Mutating a nanobody against a fungal yippee-like protein

The target is Protein yippee-like, from fungi: MGFKRREYLNGSRIFGCARCGTHLTTIDSMVSRQFNGQHGRAYLFNTVVNIECGEPSDRTMTTGLHTVRDIQCVKCGIILGWKYDRAYEESQQYKEGKFILERNLLKDVEP

The starting nanobody, numbered sequentially along its chain: QVQLQESGGGLVQAGGSLRLSCAASGRTVSRYAMGWYRQAPGKEREFVATIGVLDDTEYADSVKGRFTISRDNAKNTVYLQMNSLKPEDTAVYYCAAAGPGGGGFGGKSEEAYGYWGQGTQVTVSS

Computed backbone of the complex, before any changes:
Amino acid sequence: MGFKRREYLNGSRIFGCARCGTHLTTIDSMVSRQFNGQHGRAYLFNTVVNIECGEPSDRTMTTGLHTVRDIQCVKCGIILGWKYDRAYEESQQYKEGKFILERNLLKDVEP
Amino acid sequence: QVQLQESGGGLVQAGGSLRLSCAASGRTVSRYAMGWYRQAPGKEREFVATIGVLDDTEYADSVKGRFTISRDNAKNTVYLQMNSLKPEDTAVYYCAAAGPGGGGFGGKSEEAYGYWGQGTQVTVSS
Repeated sequence: MGFKRREYLNGSRIFGCARCGTHLTTIDSMVSRQFNGQHGRAYLFNTVVNIECGEPSDRTMTTGLHTVRDIQCVKCGIILGWKYDRAYEESQQYKEGKFILERNLLKDVEP
Repeated sequence: QVQLQESGGGLVQAGGSLRLSCAASGRTVSRYAMGWYRQAPGKEREFVATIGVLDDTEYADSVKGRFTISRDNAKNTVYLQMNSLKPEDTAVYYCAAAGPGGGGFGGKSEEAYGYWGQGTQVTVSS
């Protein structure tokens, strides 16, 4: 067991908010690099910290109906991506409980 | 509830300029990707410009160099400055904001934008 402070992470590679550097997640939490946003790659992560979730909303995406909520940086407030609450297509249910972060809104930060 | 209200459209001669405004409520323009789209009669709605949360911008090739998207966080308003207007710029112009699952970076796909204004008419005469 190694609880870290909510605002600080340890690991081989830490991603922070591109605007303010607040720690968000680590490379070890990455599930998939196969997602794409409008202007670049988006990554699926198991765990993201130092975020606030917005209200859930149903959206029809190219992969079917999902319930998602926007996630914001707790320090500077920008939208970083979204959390999947539900995926109604069985093939997409592996996303439930996981987080999308847009690569261009992330930067490498020092531990 | 998110509401977007465009203004500033009108009739202008070719070569002229207009500045469109999009006043937002229920959503802070500095925290979400914002965009402009347009639709000419008989045509599909097309991408014009987007501004992301890092003030990164992208433009349709047809307007690049003539149009500039910006925002004023104090007024919670997004602008589209349109210079060197041509008759082919005649359209209804729509402001859009990223919806849930649309991300903070925006983009050219209409699917990223979950909230839309009612539109403002821009008419460019020869």

Every verdict on binding, like every structure, comes from a computed prediction of the interface rather than a measurement.

Versus the starting design, the mutant carrying Phe105→Leu, Gly107→Gln and Ala112→Thr is probably the weaker binder in the model. In the parent's CDR3, Phe105 rests against target His39, Asn104 and Leu105, the Gly107 backbone hydrogen-bonds to target His39, and Ala112 touches target Gln38. The mutant cannot be placed reliably, and no single mutation can be blamed.

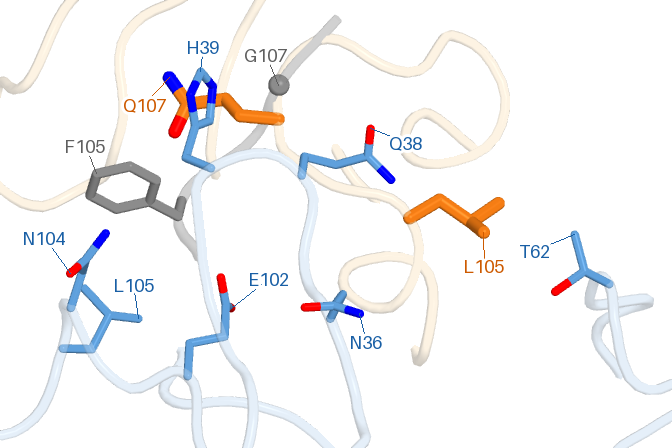
Phe105→Leu and Gly107→Gln overlaid on the parent's pose near target His39, Asn104 and Leu105, with old side chains gray, new ones orange and target residues blue. Only one of the repeated predictions is pictured each time, with dashes for its possible hydrogen bonds; the description keeps to bonds found in a majority of the models.

Under Pro100→Trp, predicted binding is worse. This CDR3 proline lies against target Ser57, and its backbone bonds to target Arg59. Tryptophan may be too bulky, or the loop may miss proline's rigidity, but the mutant's pose is too uncertain to tell.

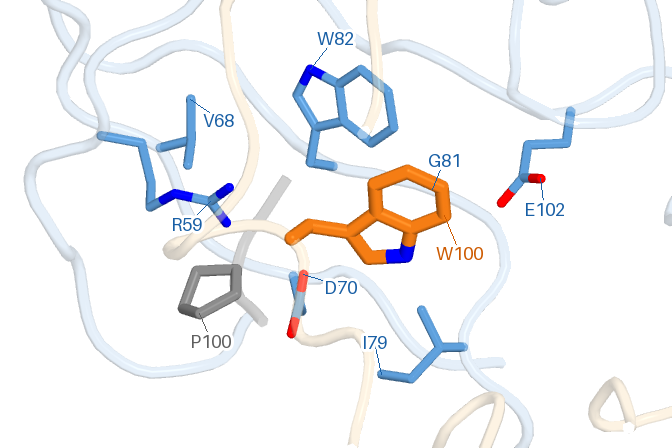
Pro100→Trp overlaid on the parent's pose, with target Arg59, Val68, Asp70 and Trp82.

Gly101→Pro seems to hurt predicted binding. The parent's glycine makes a backbone hydrogen bond to target Asp70. Proline has no amide hydrogen to offer a carboxylate, a plausible cause, although again there is no dependable pose.

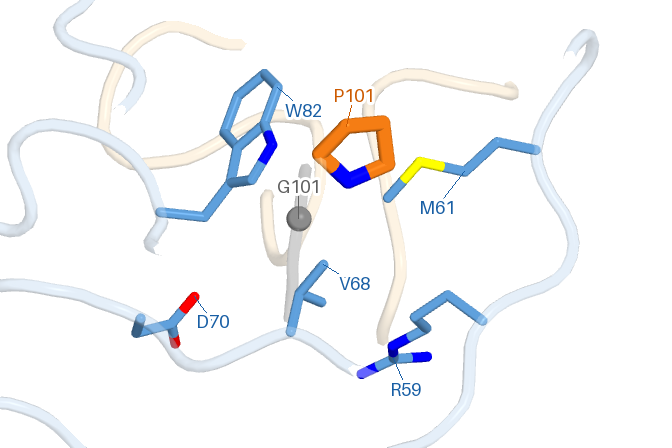
Gly101→Pro beside target Arg59, Asp70 and Trp82.

Were the binder to take on Glu58→Leu, the expected result would be improved binding. The CDR2 glutamate only grazes target His39, whereas leucine packs against it, and binder Phe105 gains contact with target Glu102. A nonpolar side chain presumably sits more comfortably against that ring. This mutant becomes the parent.

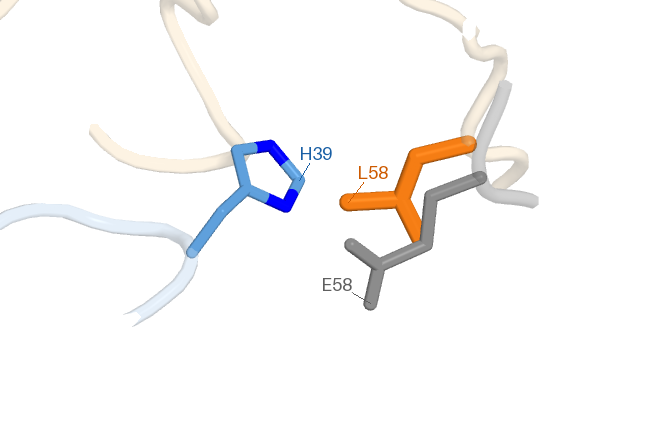
Glu58→Leu beside target His39.

After Gly103→Tyr, the nanobody is predicted to bind more loosely. This CDR3 glycine skims target Ile79, Trp82 and Glu102, while tyrosine packs against target His39, Trp82 and Glu102. Binder Arg31 and Tyr32 also gain hydrogen bonds, though Phe105 loses its contact with target Glu102. These contacts do not readily explain the decline.

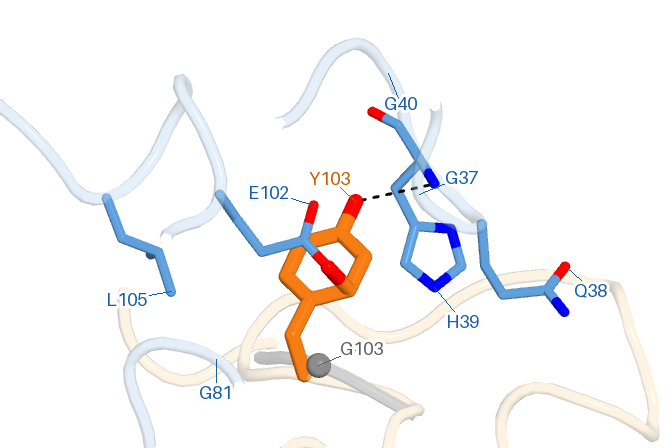
Gly103→Tyr among target Gln38, His39, Glu102 and Leu105.

Versus the parent, the Gly114→Ala mutant is modelled as the weaker binder. The glycine, late in CDR3, brushes target Arg59, but alanine finds no lasting contact. Binder Phe105 also comes away from target Glu102 and Leu105, suggesting that even a methyl group here disturbs the loop.

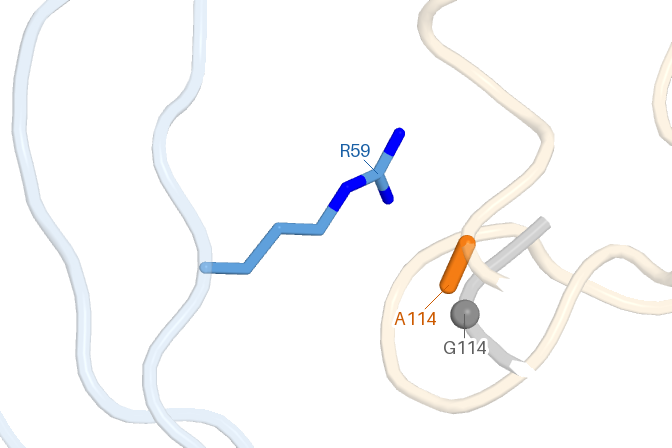
Gly114→Ala near target Arg59.

Under Gly104→Leu, computed binding is much worse. In the parent, this CDR3 glycine hydrogen-bonds through its backbone to target Glu102. A side chain may prevent that close approach, though the mutant yields no trustworthy pose to inspect.

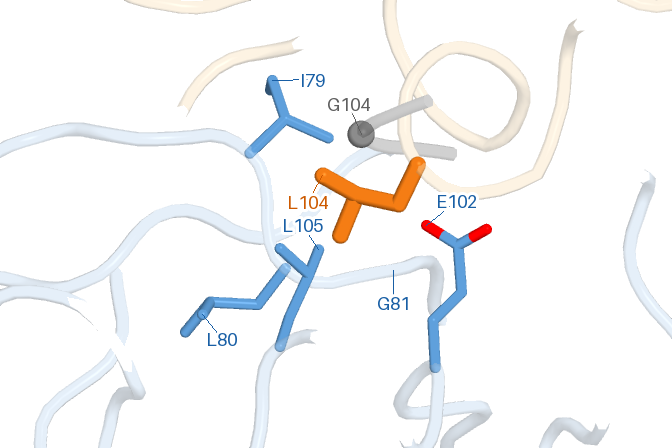
Gly104→Leu overlaid on the parent's pose, with target Ile79, Gly81, Glu102 and Leu105.

Gly99→Asn appears to hurt binding in the prediction. Glycine, in CDR3, only just reaches target Arg59 and Asp70, whereas asparagine hydrogen-bonds to that arginine. Binder Arg31, Tyr32 and Gly102 gain bonds too, while Phe105 loses its packing against target Glu102. The extra bonds bring no net benefit, for reasons the contacts leave unclear.

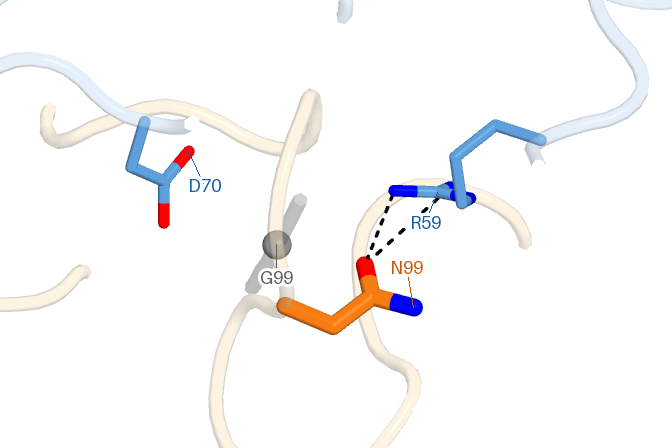
Gly99→Asn beside target Arg59 and Asp70.

Were the binder to take on Thr28→Arg, Arg31→Asn and Phe105→Gly together, predicted binding would improve. In CDR1, position 28 has no stable target contact before or after. Asn31 keeps arginine's packing against target Gly77 and its backbone pairing with target Ile79, and adds a bond to the Gly77 backbone and contact with neighboring Ile78. In CDR3, Gly105 trades the ring's packing for backbone bonds to target His39 and Glu102. Binder Leu54 also picks up contact with target Ala18, and Ser109 bonds to target Gln38. Smaller residues may let both loops settle closer, but the credit cannot be divided. All three mutations join Leu58 in the parent.

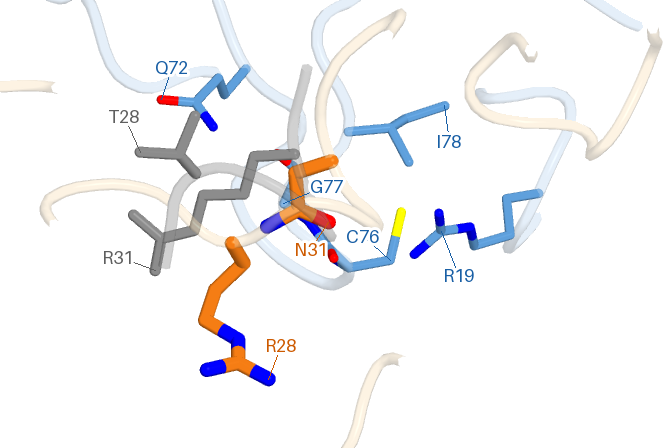
Arg31→Asn and Thr28→Arg, with target Arg19, Gln72, Gly77 and Ile78.

After Gly104→Asp, the nanobody is expected to bind far more loosely. Aspartate lies against target Met61, and binder positions 104 and 105 both lose their backbone bonds to target Glu102. Charge repulsion could contribute, but neutral leucine also fares badly, which points to the loss of glycine itself.

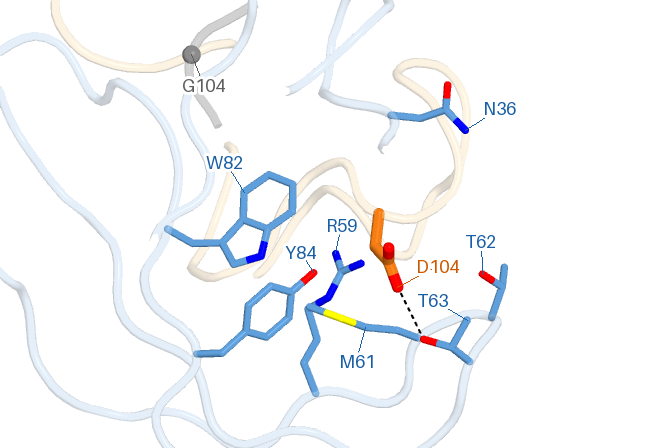
Gly104→Asp with the parent overlaid on the new pose, near target Arg59, Met61 and Trp82.

Versus the parent, the Gly104→Val mutant is predicted to be much the weaker binder. Valine gives up the bond to target Glu102 and holds nothing steadily in return. Binder Leu54, Gly105 and Ser109 also lose their respective contacts with target Ala18, His39 and Gln38, so the disturbance reaches beyond CDR3.

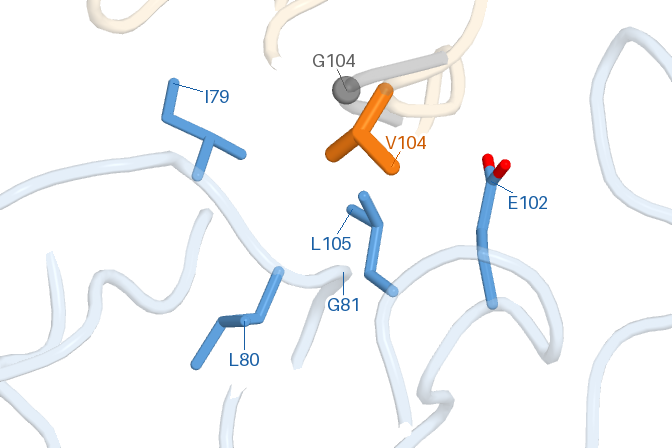
Gly104→Val near target Ile79, Gly81, Glu102 and Leu105.

Under Asn31→Val, Gly104→Trp and Ser109→Asn, modelled binding is far worse. Val31 keeps the backbone pairing with target Ile79 and packs along Gly77 to Ile79, but loses asparagine's bond to Gly77. Trp104 leaves target Glu102 for Asn36, and Asn109 lacks serine's bond to target Gln38. The pose shifts, and binder Gly101 and Gly105 lose their bonds to target Asp70 and His39. Position 104 is the natural suspect given its single mutants, though the other mutations may contribute.

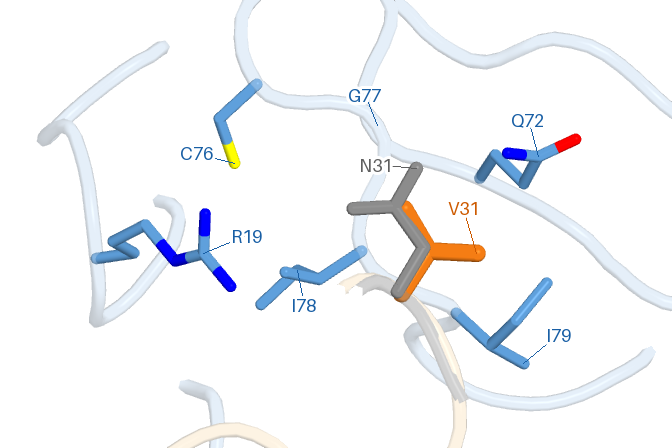
Asn31→Val beside target Gly77, Ile78 and Ile79.

Val53→Glu seems to hurt predicted binding badly. This CDR2 valine nestles against target Ile78 and Leu105. Glutamate keeps the first contact and makes a backbone bond to target Arg19, but loses the leucine, while binder Ser109 releases target Gln38. The likely cost is a charge pushed against a hydrophobic patch.

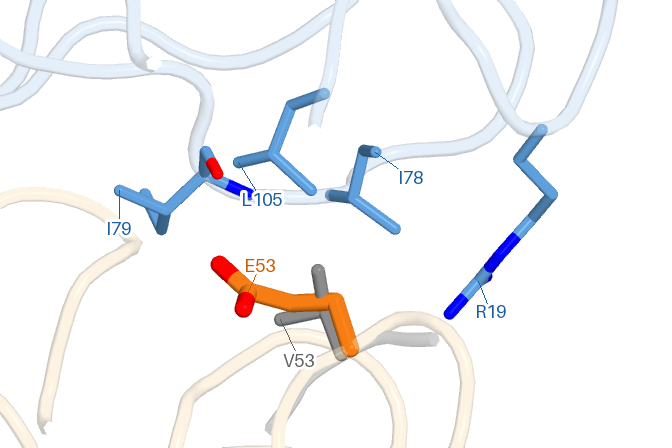
Val53→Glu among target Arg19, Ile78 and Leu105.

Were the binder to take on Gly103→Arg, the computed result would be weaker binding. Where glycine makes only glancing contacts, arginine bonds to the backbone of target His39 and packs against it and Glu102. In exchange, binder Gly105 loses its bond to that histidine, and Ser109 and Ala112 both leave target Gln38. As with tyrosine, a large residue here seems to gain contacts at its neighbors' expense.

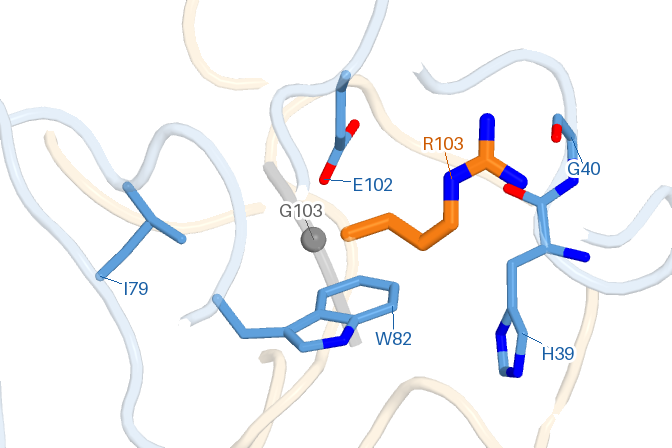
Gly103→Arg among target His39, Ile79, Trp82 and Glu102.

After Gly104→Lys, the modelled nanobody binds much more loosely. Lysine might be expected to pair with target Glu102, yet it loses glycine's bond there and merely brushes target Asn36. Binder Pro100 gains contact with target Asp70, but Leu54, Gly101 and Gly105 each lose an interaction. A positive charge appears no more welcome than a negative one.

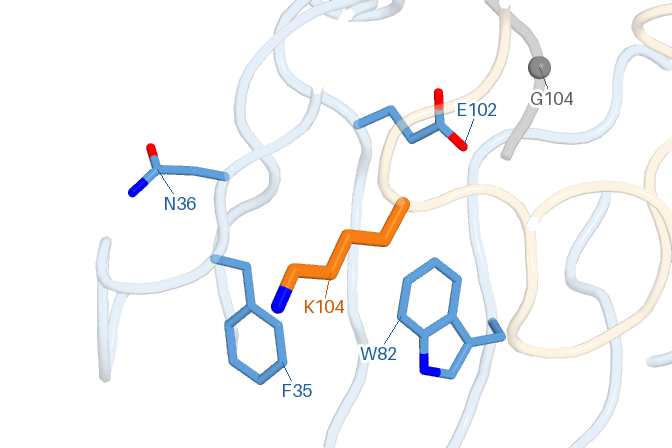
Gly104→Lys with the parent overlaid on the new pose, near target Asn36, Trp82 and Glu102.

Versus the present parent, which has glycine at 105, the Gly104→Leu mutant is again predicted to be far weaker. Leucine finds hydrophobic partners in target Met61 and Trp82, but the bond to target Glu102 goes, along with the target hydrogen bonds of binder Gly105 and Ser109. The loop probably needs a backbone shape or a closeness of fit that glycine allows.

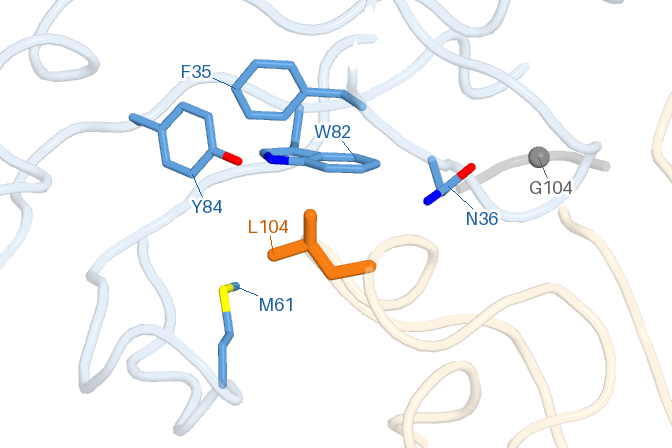
Gly104→Leu with the parent overlaid on the new pose, near target Asn36, Met61 and Trp82.

Under Glu111→Trp, predicted binding is better. This CDR3 position keeps its backbone bond to target Arg59, while tryptophan adds packing against target Arg59 and Met61 and a hydrogen bond to the backbone of Thr60 between them. An indole plausibly suits the spot, offering a broad face to arginine and methionine and an NH to a carbonyl. The mutation is kept.

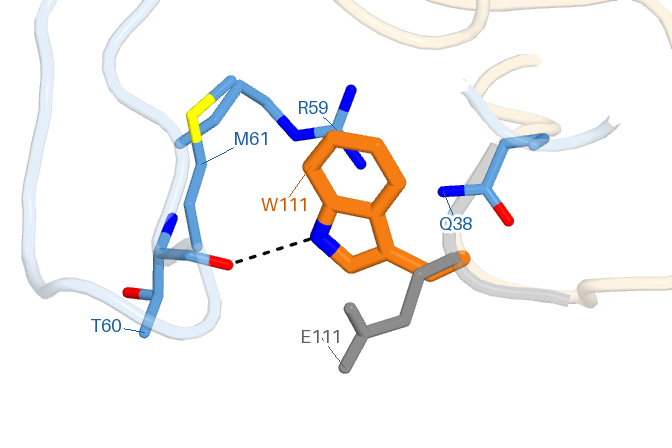
Glu111→Trp beside target Arg59, Thr60 and Met61.

The best design carries Thr28→Arg, Arg31→Asn, Glu58→Leu, Phe105→Gly and Glu111→Trp. Its interface is modelled with confidence, and it is predicted to bind far better than the starting nanobody.

Its sequence is: QVQLQESGGGLVQAGGSLRLSCAASGRRVSNYAMGWYRQAPGKEREFVATIGVLDDTLYADSVKGRFTISRDNAKNTVYLQMNSLKPEDTAVYYCAAAGPGGGGGGGKSEWAYGYWGQGTQVTVSS

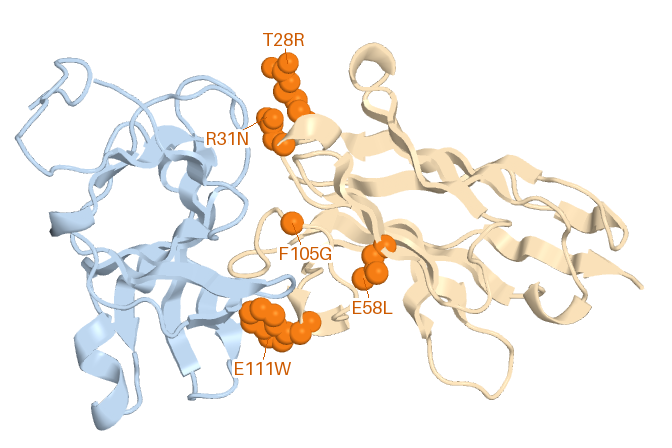
The whole final complex, with the target pale blue, the binder pale orange and the side chains that differ from the start as orange spheres.

The predictions favor a binder that grips this target largely through its backbone. In CDR3, that means Pro100 at target Arg59, Gly101 at target Asp70 and above all Gly104 at target Glu102, with Ala112 resting on target Gln38. In CDR1, Ser30 and the compact, polar Asn31 bond to target Arg19, Asn31 also holds the target's Gly77 to Ile79 stretch, and Tyr32 meets target Gln72 and Ile79. Asn31 is favored only as part of a set with Arg28 and Gly105, and the Gly105 bonds do not persist in the final model.

Nonpolar side chains are favored in CDR2, where Val53 covers target Ile78 and Leu105, and Leu54 covers target Ala18, Arg19 and Leu105. Leucine is preferred to glutamate at binder position 58, although its contact with target His39 is absent from the final interface, and a large aromatic is rewarded at 111. The predictions argue against an acidic residue at 53, proline at 101, added bulk at 99, 100, 103 or 114, and every replacement tried for Gly104, even when the new side chain makes contacts of its own.